# Mutational analysis of a minibinder against a type I restriction-modification specificity protein

The target is a type I restriction modification DNA specificity domain-containing protein from Eubacteriales.

Target sequence: MKIGDICSYASKSAIKAGEAVDGAEYMFFTSSSDENKRYSDYQIDGEGIIMGTGGNATLHYYSGKFAVSTDCVVLQPDKNVECKYLYYFFKANMKVLEAGFKGAGLKHTNKNYINDIEINVIPNIEEQKETIALFDKLQKIIDGRQAELKELDELIKARFVEMFGDPIANPMGWSTERLESACKIIVDCPHSTPNYTTENTGYMCIRTSIVKKNHILWDEIEYIFEEEFNKRIQRKQPEKGDVIYTREGAILGIAAIIDRECNVALGQRSMLLSPDTEKCTSEFLSYAMNCQSFLDNALRGQSGSASPHINVGDIKAFEMIIPPIEMQREFSAFTKQVDKSKAVVQAAHVITRNSHSRRKQKCRILNF

Starting binder, the initial template: MIEEIEELGFDEETKRLALEGVEEMPDELIIKLAEIVLNIVENIDDEELKELYKEALEEGKEDPEKARETLRKLIKAAS

Co-folded model of the target and the binder:
């Protein structure tokens, strides 16, 4: 059967996404994954599936009084279909929703595409509710895992502030040095655009999209061929313990540690920081530079720029607190202990997942 | 998304790191970790298994060595 045979749509909204009102009473959904927006009035009082129609596929479920922006549609199923059951069907099939986004530039989807989406035979209401209850548990576990990993990361941030204080305010009065003096070498990335490939050539190249605060998404690594790699590493080959710092574009002012032995080069819009290990550890440097106060300070002179960036000379001139190296080594050991604790959390989640004997059957029912 | 959780793995390297971490961590971090794990095991679908882990982890709140023992058993069972 088709979605258009079992659903109707709420009246189209006239409220633009930019009309959100901080602190207002009602939920306000836009064509985004963000659920924090509010509005002073509501358009719908009931259950609905909210789909964004511009950019990439987004999906929300809500029951209550809410509003949506002009670039959303709200699906409401027939009485024989639980709204949250259909929500979980779409959530399990987000690639099907994404496939409906067409166009050059900013892509859009439409009701005709959504109406033609096929769904398997829908069970009775009782079985739908059993499926909803299982997926509510799974969603709670997923959300909880994100919160637990964030909690562990917050322990590291709290430990940093406890040991060293804010790196800009410097309330403990540590001596300071220029970043250039705290590093053995600072090397700008080559300015040319790498010829990335997904073929494993043995020569990695880090695009800024995989640079996150304090770590690199190695599972998303791309490669370049040996000739280009050799050119890109002429000034310095990145090595374990080096810090990559982003300096331009949407991913600006983020530090990450190269935490493993590998043949890797930098892409564009970043710098390599090789710390002097007698003055600072890689973990100290990365966590200090990722503090919000540090980023705010680094951007203080940036006005009127259409493309945000930090000049190489300004980066080299960053003022760094330099606590005693042994305290920094204690911090580094703590960060590694917390990283290992994430593996323990993963084990607990695997046991929890394995205890749910009916999970696989319900997942197959929701898939095509 | 849901499929990503279904495919959550626990390979031998991750198991080795978890076991190593339990032995190396100071008592303070072990107790905090046991508290986090206690909240996770609340979601176990087997009531008997859930109560077994909950009781052991509750005892571990004031006995770091009991907490390590319980976490060690949990890690080995996750394989």
């Amino acid at each position: 059967m088709k979605i258009g045979d079992i659903c109707s749509y709420a009246s189209k909204s006239a409220i633009k996404a930019g009309e959100a009102v901080d602190g207002a009473e009602y939920m306000f959904f836009t064509s985004s994954s963000d659920e924090n927006k509010r509005y002073s009035d509501y358009q719908i009082d009931g259950e609905g599936i909210i789909m964004g129609t511009g950019g990439n596929a987004t999906l929300h479920y809500y029951s209550g009084k809410f509003a949506v922006s002009t670039d959303c549609v709200v699906l409401q199923p027939d009485k024989n279909v639980e709204c949250k059951y259909l929500y979980y069907f779409f959530k399990a099939n987000m690639k099907v929703l994404e496939a409906g986004f067409k166009g050059a530039g900013l892509k859009h989807t439409n009701k005709n595409y959504i109406n033609d989406i096929e769904i398997n035979v829908i069970p009775n209401i009782e079985e739908q509710k059993e499926t909803i209850a299982l997926f509510d548990k799974l969603q709670k576990i997923i959300d909880g895992r994100q919160a637990e990993l964030k909690e562990l990361d917050e322990l590291i941030k709290a430990r940093f502030v406890e040991m060293f204080g804010d790196p800009i305010a410097n309330p403990m009065g540590w001596s300071t040095e220029r970043l250039e003096s705290a590093c053995k070498i600072i090397v700008d990335c080559p300015h040319s655009t790498p010829n990335y490939t997904t073929e494993n050539t043995g020569y990695m190249c880090i695009r800024t999209s995989i640079v996150k605060k304090n770590h690199i998404l190695w599972d998303e690594i791309e490669y370049i061929f040996e000739e280009e790699f050799n050119k890109r590493i002429q000034r310095k080959q990145p090595e374990k313990g080096d810090v990559i710092y982003t300096r331009e574009g949407a991913i600006l002012g983020i530090a990450a540690i190269i935490d493993r032995e590998c043949n890797v080069a930098l892409g564009q819009r970043s710098m390599l920081l090789s710390p002097d290990t007698e003055k600072c550890t890689s973990e100290f440097l990365s966590y200090a530079m990722n503090c919000q106060s540090f980023l705010d300070n680094a951007l203080r002179g940036q006005s009127g720029s259409a493309s945000p960036h930090i000049n190489v000379g300004d980066i080299k001139a960053f003022e760094m607190i330099i606590p005693p190296i042994e305290m920094q080594r204690e911090f580094s050991a703590f960060t590694k202990q917390v990283d290992k604790s994430k593996a323990v959390v993963q084990a607990a989640h695997v046991i929890t997942r394995n205890s749910h004997s009916r999970r696989k059957q319900k997942c197959r029912i929701l898939n095509f | 998304m849901i499929e990503e959780i279904e495919e959550l793995g626990f390979d031998e390297e991750t198991k080795r790191l978890a076991l190593e971490g339990v032995e190396e961590m100071p008592d303070e971090l072990i107790i905090k970790l046991a508290e986090i794990v206690l909240n996770i095991v609340e979601n176990i679908d087997d009531e008997e298994l859930k109560e077994l882990y909950k009781e052991a982890l509750e005892e571990g709140k004031e006995d770091p060595e009991k907490a390590r023992e319980t976490l060690r058993k949990l890690i080995k069972a996750a394989s």

All structures and binding outcomes below are computational predictions that have not been tested experimentally.

## 1. Thr14→Met + Asp45→Phe + Asp46→Asn

With these mutations in place, predicted binding falls. Binder residue 14 shifts from target Ala343 to Gln346. In a binder loop, Phe45 keeps the aspartate's contacts with target Ser355 and His356 and adds Arg359, while Asn46 stays peripheral. Removing two negative charges near basic target residues may outweigh the added packing.

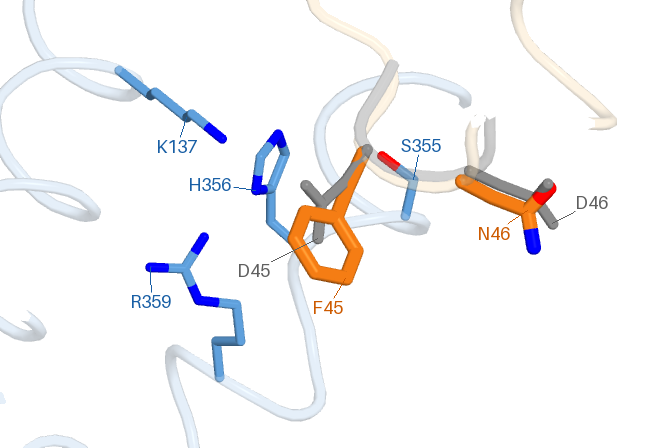
Asp45→Phe + Asp46→Asn near target Ser355, His356 and Arg359, with old side chains gray, new ones orange and target residues blue. Each close-up shows one of several predicted models, with close polar atoms joined by dashes; some don't hold up in repeat predictions, and the text doesn't count them.

## 2. Leu17→Phe + Ala18→Leu + Val37→Ile

If these mutations are introduced, the target is expected to find the binder a much looser partner. In binder helix 2, Phe17 gains packing against target Lys340, but Leu18 loses alanine's contact with target Val344. Binder residue 37 still meets target Ala348. The salt bridge from binder Glu20 to target Lys340 disappears, suggesting that added bulk displaces helix 2.

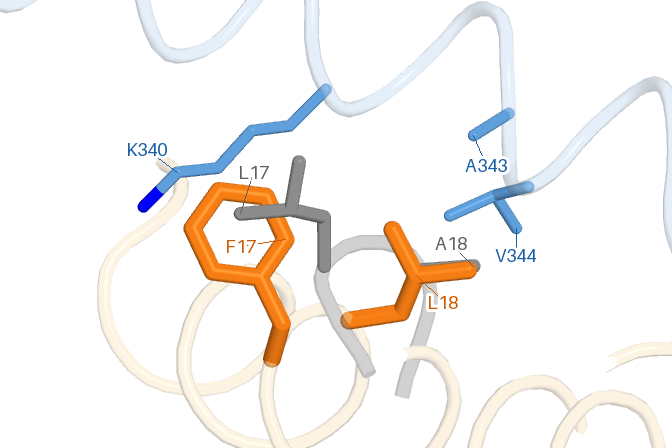
Leu17→Phe + Ala18→Leu with target Lys340, Ala343 and Val344.

## 3. Ala18→Leu

The modeled Ala18→Leu mutant looks like a far worse binder than the template. The alanine rests against target Ala343 and Val344, whereas leucine yields no reliable binding arrangement. This site probably has little spare room, which could also explain mutant 2.

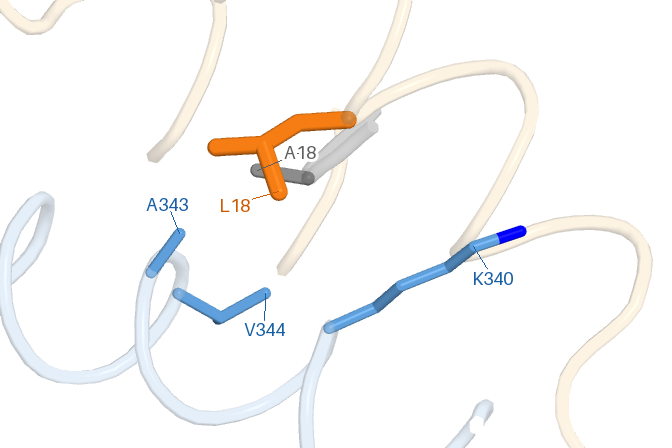
Ala18→Leu with target Lys340, Ala343 and Val344.

## 4. Leu8→Phe

The binder receives Leu8→Phe, and the predicted outcome is improved binding. This loop residue keeps its contact with target His349 and its backbone hydrogen bond to target Arg353. Its other packing shifts from target Gln346 and Val350 to Ile142, Arg145 and Arg353, so the ring may help by bridging two helical segments. This mutant becomes the template.

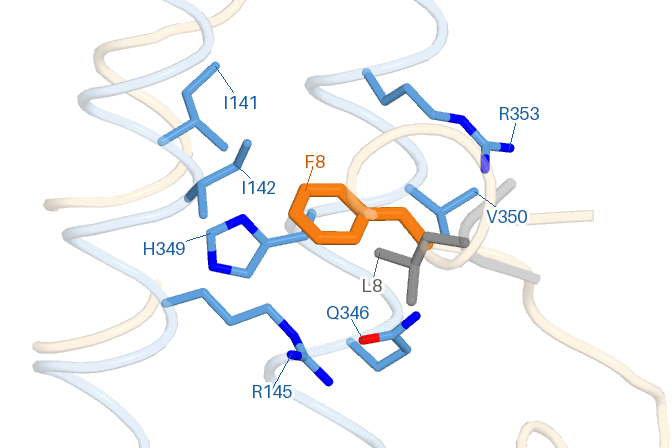
Leu8→Phe among target Ile142, Arg145, His349 and Arg353.

## 5. Ile36→Leu + Asp45→Arg + Leu74→Glu

In this mutant, interaction with the target is predicted to be strongly disfavored. The binder cannot be placed with confidence. In the template, Ile36 meets target Glu148, Glu151 and Leu152, binder Asp45 pairs with target Lys137, and binder Leu74 covers target Ala347, Ala348 and Ile351. Charge reversal and a carboxylate on a nonpolar patch are both plausible causes.

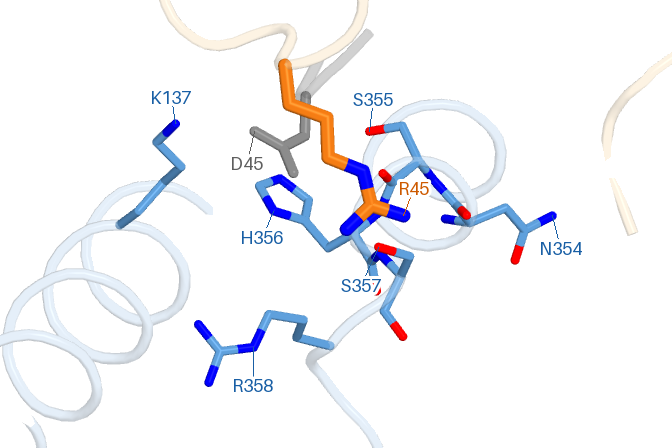
Asp45→Arg, overlaid on the template's pose, near target Lys137, Ser355 and His356.

## 6. Phe8→Thr + Val22→Asp + Asp45→Leu

With these mutations in place, predicted binding falls sharply, and no dependable arrangement emerges. The binder gives up the ring lying against target Ile142 and His349 and the charge paired with target Lys137. It also acquires an acid where its Val22 grazed target Val344. Any of these could contribute.

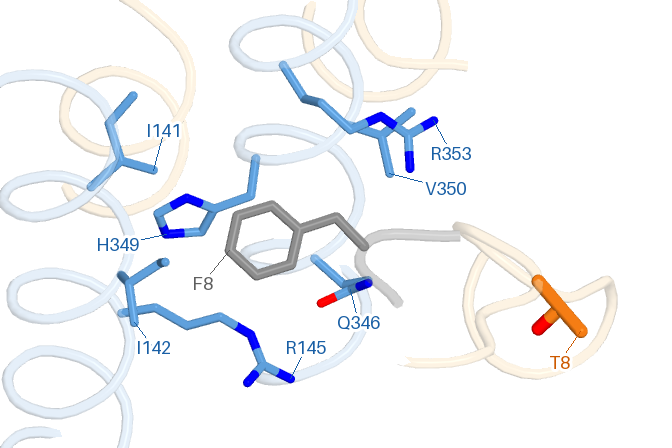
Phe8→Thr, overlaid on the template's pose, near target Ile142, Arg145, His349 and Arg353.

## 7. Ile40→Val + Leu49→Arg + Lys54→Glu

These mutations are expected to make the binder a much looser partner. It sits differently, with its helix 3 residue 40 leaving target Glu148, Val345, Ala348 and His349 for Ile141 and Thr352. Binder Arg49 and Glu54 make no lasting target contact. Shortening the well-packed isoleucine may unsettle the interface, although indirect charge effects remain possible.

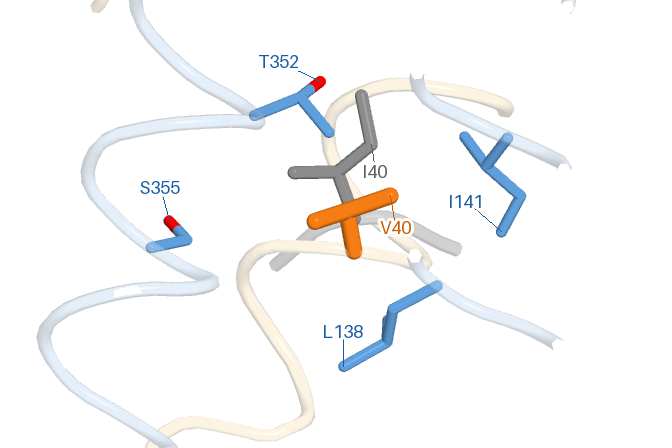
Ile40→Val near target Ile141 and Thr352, with the template overlaid on the new pose.

## 8. Ile2→Phe + Leu17→Tyr + Asn39→Arg

This mutant looks like a better binder in the predictions and becomes the template. Near the binder's N terminus, residue 2 keeps target Ala92 and exchanges Cys363 for Tyr88, Lys91 and Phe135. Binder Tyr17, replacing a marginal leucine, hydrogen-bonds to target Asp339. Binder Arg39 forms a salt bridge with target Glu151, where asparagine had no stable partner. The gain cannot be assigned to one mutation.

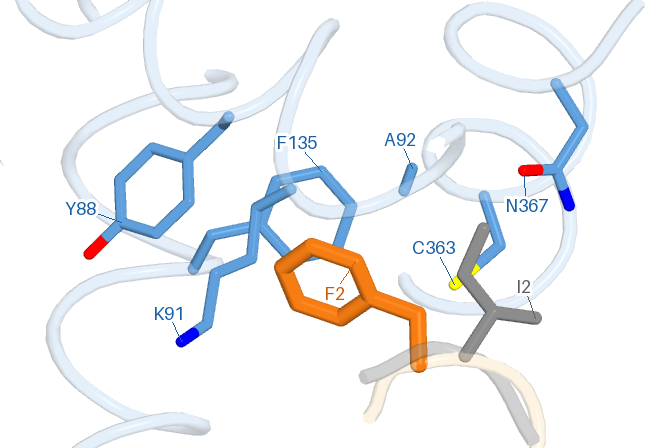
Ile2→Phe with target Tyr88, Lys91, Ala92 and Phe135.

## 9. Phe8→Leu + Gly9→Thr + Tyr17→Ala

Three mutations are made, and the predicted outcome is an improvement that is carried forward. Binder Leu8 retains target Arg145 and Gln346 but loses His349 and Val350, while binder Thr9 preserves glycine's backbone hydrogen bond to target Gln346. Binder Ala17 forfeits the bond to target Asp339.

These local contacts do not explain the gain, though binder Phe2 newly reaches target Leu138 and Gln139. The ring at position 8, helpful in mutant 4, appears dispensable in this combination.

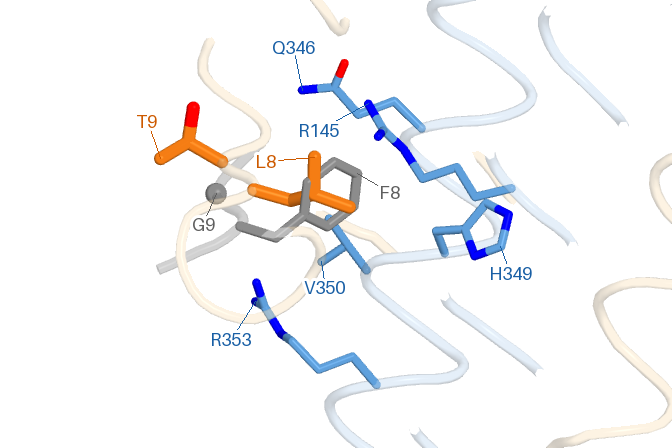
Phe8→Leu + Gly9→Thr with target Arg145, Gln346, His349 and Arg353.

## 10. Ile5→Leu

Under Ile5→Leu, predicted interaction with the target is essentially unaffected, and the template is retained. This helix 1 residue keeps target Ile142 and the backbone hydrogen bond to Arg353, while trading packing against target Leu138 and Arg353 for Ile141. The site seems to accept either aliphatic shape.

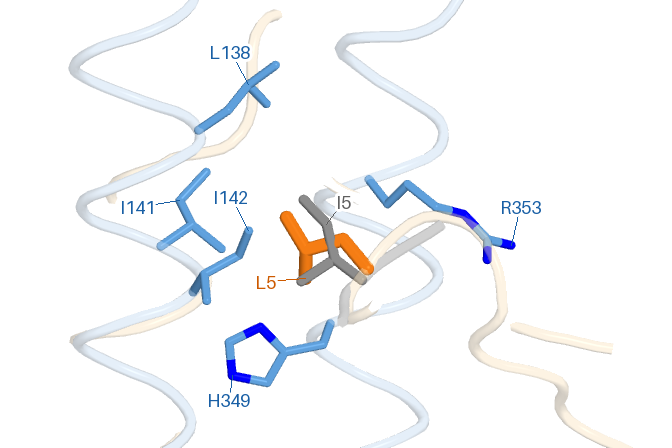
Ile5→Leu with target Leu138, Ile141, Ile142 and Arg353.

## 11. Phe2→Ile + Phe10→Leu + Ile44→Gln

With these mutations in place, computed binding drops steeply. Binder residue 2 loses target Phe135, Gln139 and Ile142 while gaining Lys360, and binder Ile5 loses its hydrogen bond to target Arg353. Binder loop residues 10 and 44 still reach target Ala347 and Thr352, respectively. The contacts point toward a loosened N terminus without isolating the cause.

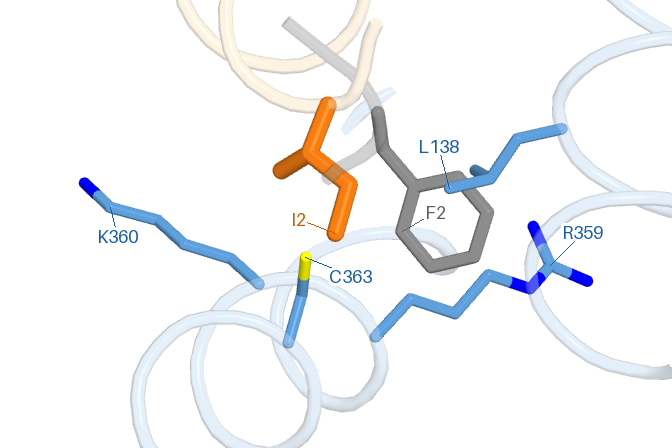
Phe2→Ile near target Leu138, Lys360 and Cys363, with the template overlaid on the new pose.

## 12. Phe2→Leu + Glu6→Pro + Arg39→Ala

The target is predicted to find this mutant a far looser partner. Binder Leu2 retains only target Leu138. Binder Pro6 loses glutamate's salt bridge to target Arg359 and backbone hydrogen bond to Arg353, and binder Ala39 cannot pair with target Glu151. Packing and polar losses probably add up.

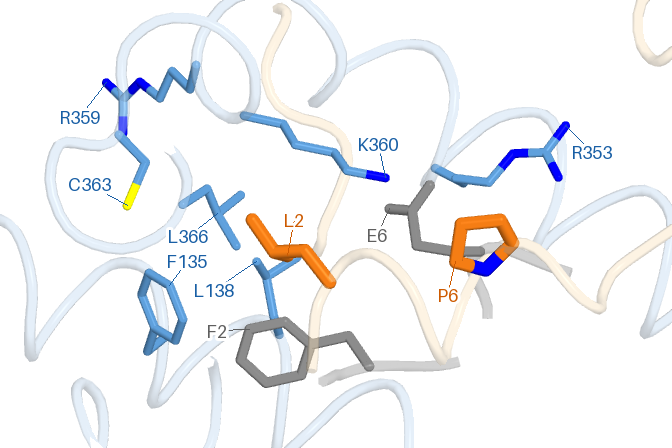
Phe2→Leu + Glu6→Pro with target Phe135, Leu138, Arg353 and Arg359.

## 13. Leu29→Glu + Ile44→Asn + Lys54→Glu

As modeled, this mutant looks like a much worse binder than the template. In binder helix 3, Leu29 lies against target Gln337 and Val338, whereas glutamate only brushes Gln337. Binder Asn44 still meets target Thr352, and binder residue 54 remains without a partner. Lost hydrophobic packing is a plausible cause, but Lys54→Glu, shared with mutant 7, cannot be excluded.

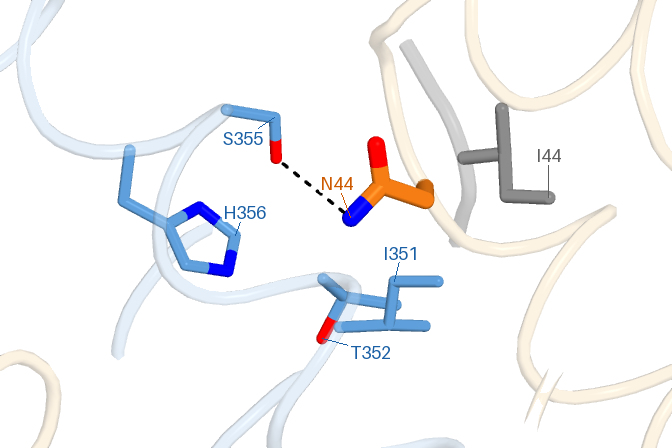
Ile44→Asn with target Ile351, Thr352, Ser355 and His356.

## 14. Phe2→Thr + Phe10→Asp + Ala18→Phe

The binder takes three mutations, and the predicted outcome is a large decline. Its residue 2 is left with only a glancing contact, at target Ala92, and its residue 10 releases target Ala347. Binder Phe18 keeps target Val344 but trades Ala343 for Lys340 and Ser341. Losing two aromatic contacts may compound crowding at position 18.

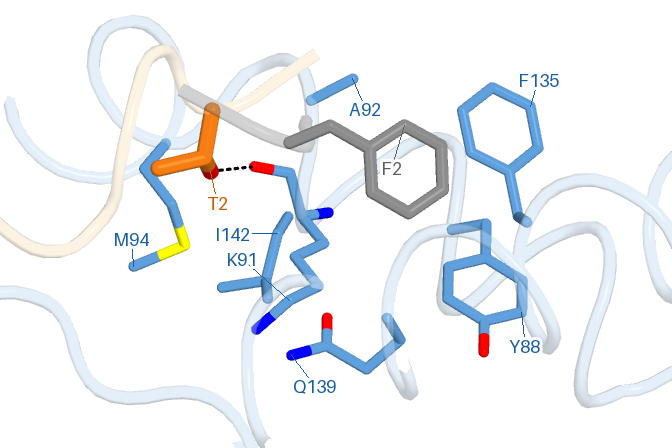
Phe2→Thr with target Ala92, Phe135, Gln139 and Ile142.

## 15. Phe2→Val

Under Phe2→Val, interaction with the target is predicted to be disfavored. Phenylalanine spans target Phe135, Leu138, Gln139, Ile142 and Cys363, whereas valine reaches only Cys363. Binder Met1 moves onto target Gln139 and Ile142, apparently without fully compensating. This single mutation supports a preference for a large side chain on this mostly nonpolar patch.

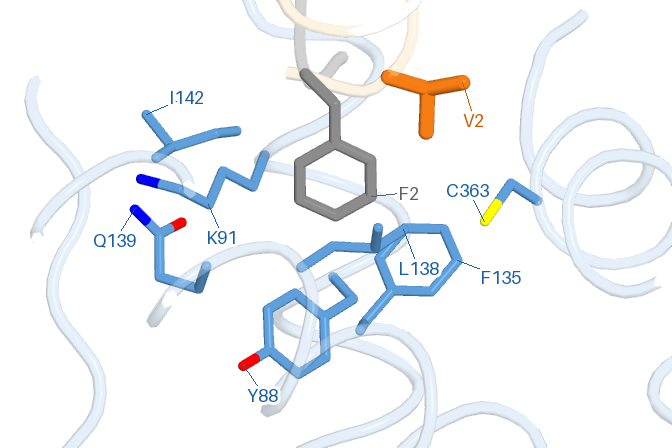
Phe2→Val with target Phe135, Leu138, Gln139, Ile142 and Cys363.

## Final design and target preferences

The best design is mutant 9, which is predicted to bind far better than the starting binder, through a confidently modeled interface. Its net mutations are Ile2→Phe + Gly9→Thr + Leu17→Ala + Asn39→Arg.

Final sequence: MFEEIEELTFDEETKRAALEGVEEMPDELIIKLAEIVLRIVENIDDEELKELYKEALEEGKEDPEKARETLRKLIKAAS

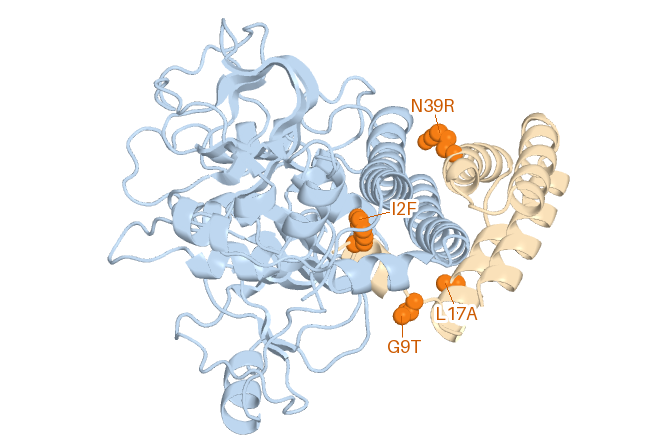
The final complex, with the target pale blue, the binder pale orange and side chains that differ from the start as orange spheres.

The predictions favor a binder that lays hydrophobic side chains along the target's helices. Single mutations give the clearest guidance: phenylalanine at binder position 2 for the patch around target Phe135, isoleucine or leucine at position 5, and a small alanine at position 18 against target Ala343 and Val344. Binder position 8 favors phenylalanine when changed alone, although the best combination carries leucine.

Combined mutations suggest, less directly, keeping binder Phe10, Leu29, Ile36, Ile40, Ile44 and Leu74 for packing. The modeled interface also pairs binder Glu6 with target Arg359, binder Glu20 and Glu24 with target Lys340, and binder Arg39 with target Glu151. Every mutant that replaces binder Asp45 is predicted to bind worse, though each carries other mutations.

The predictions argue against enlarging binder residue 18, shrinking residue 2, removing paired charges, or placing acidic side chains at packing positions 10, 29 and 74.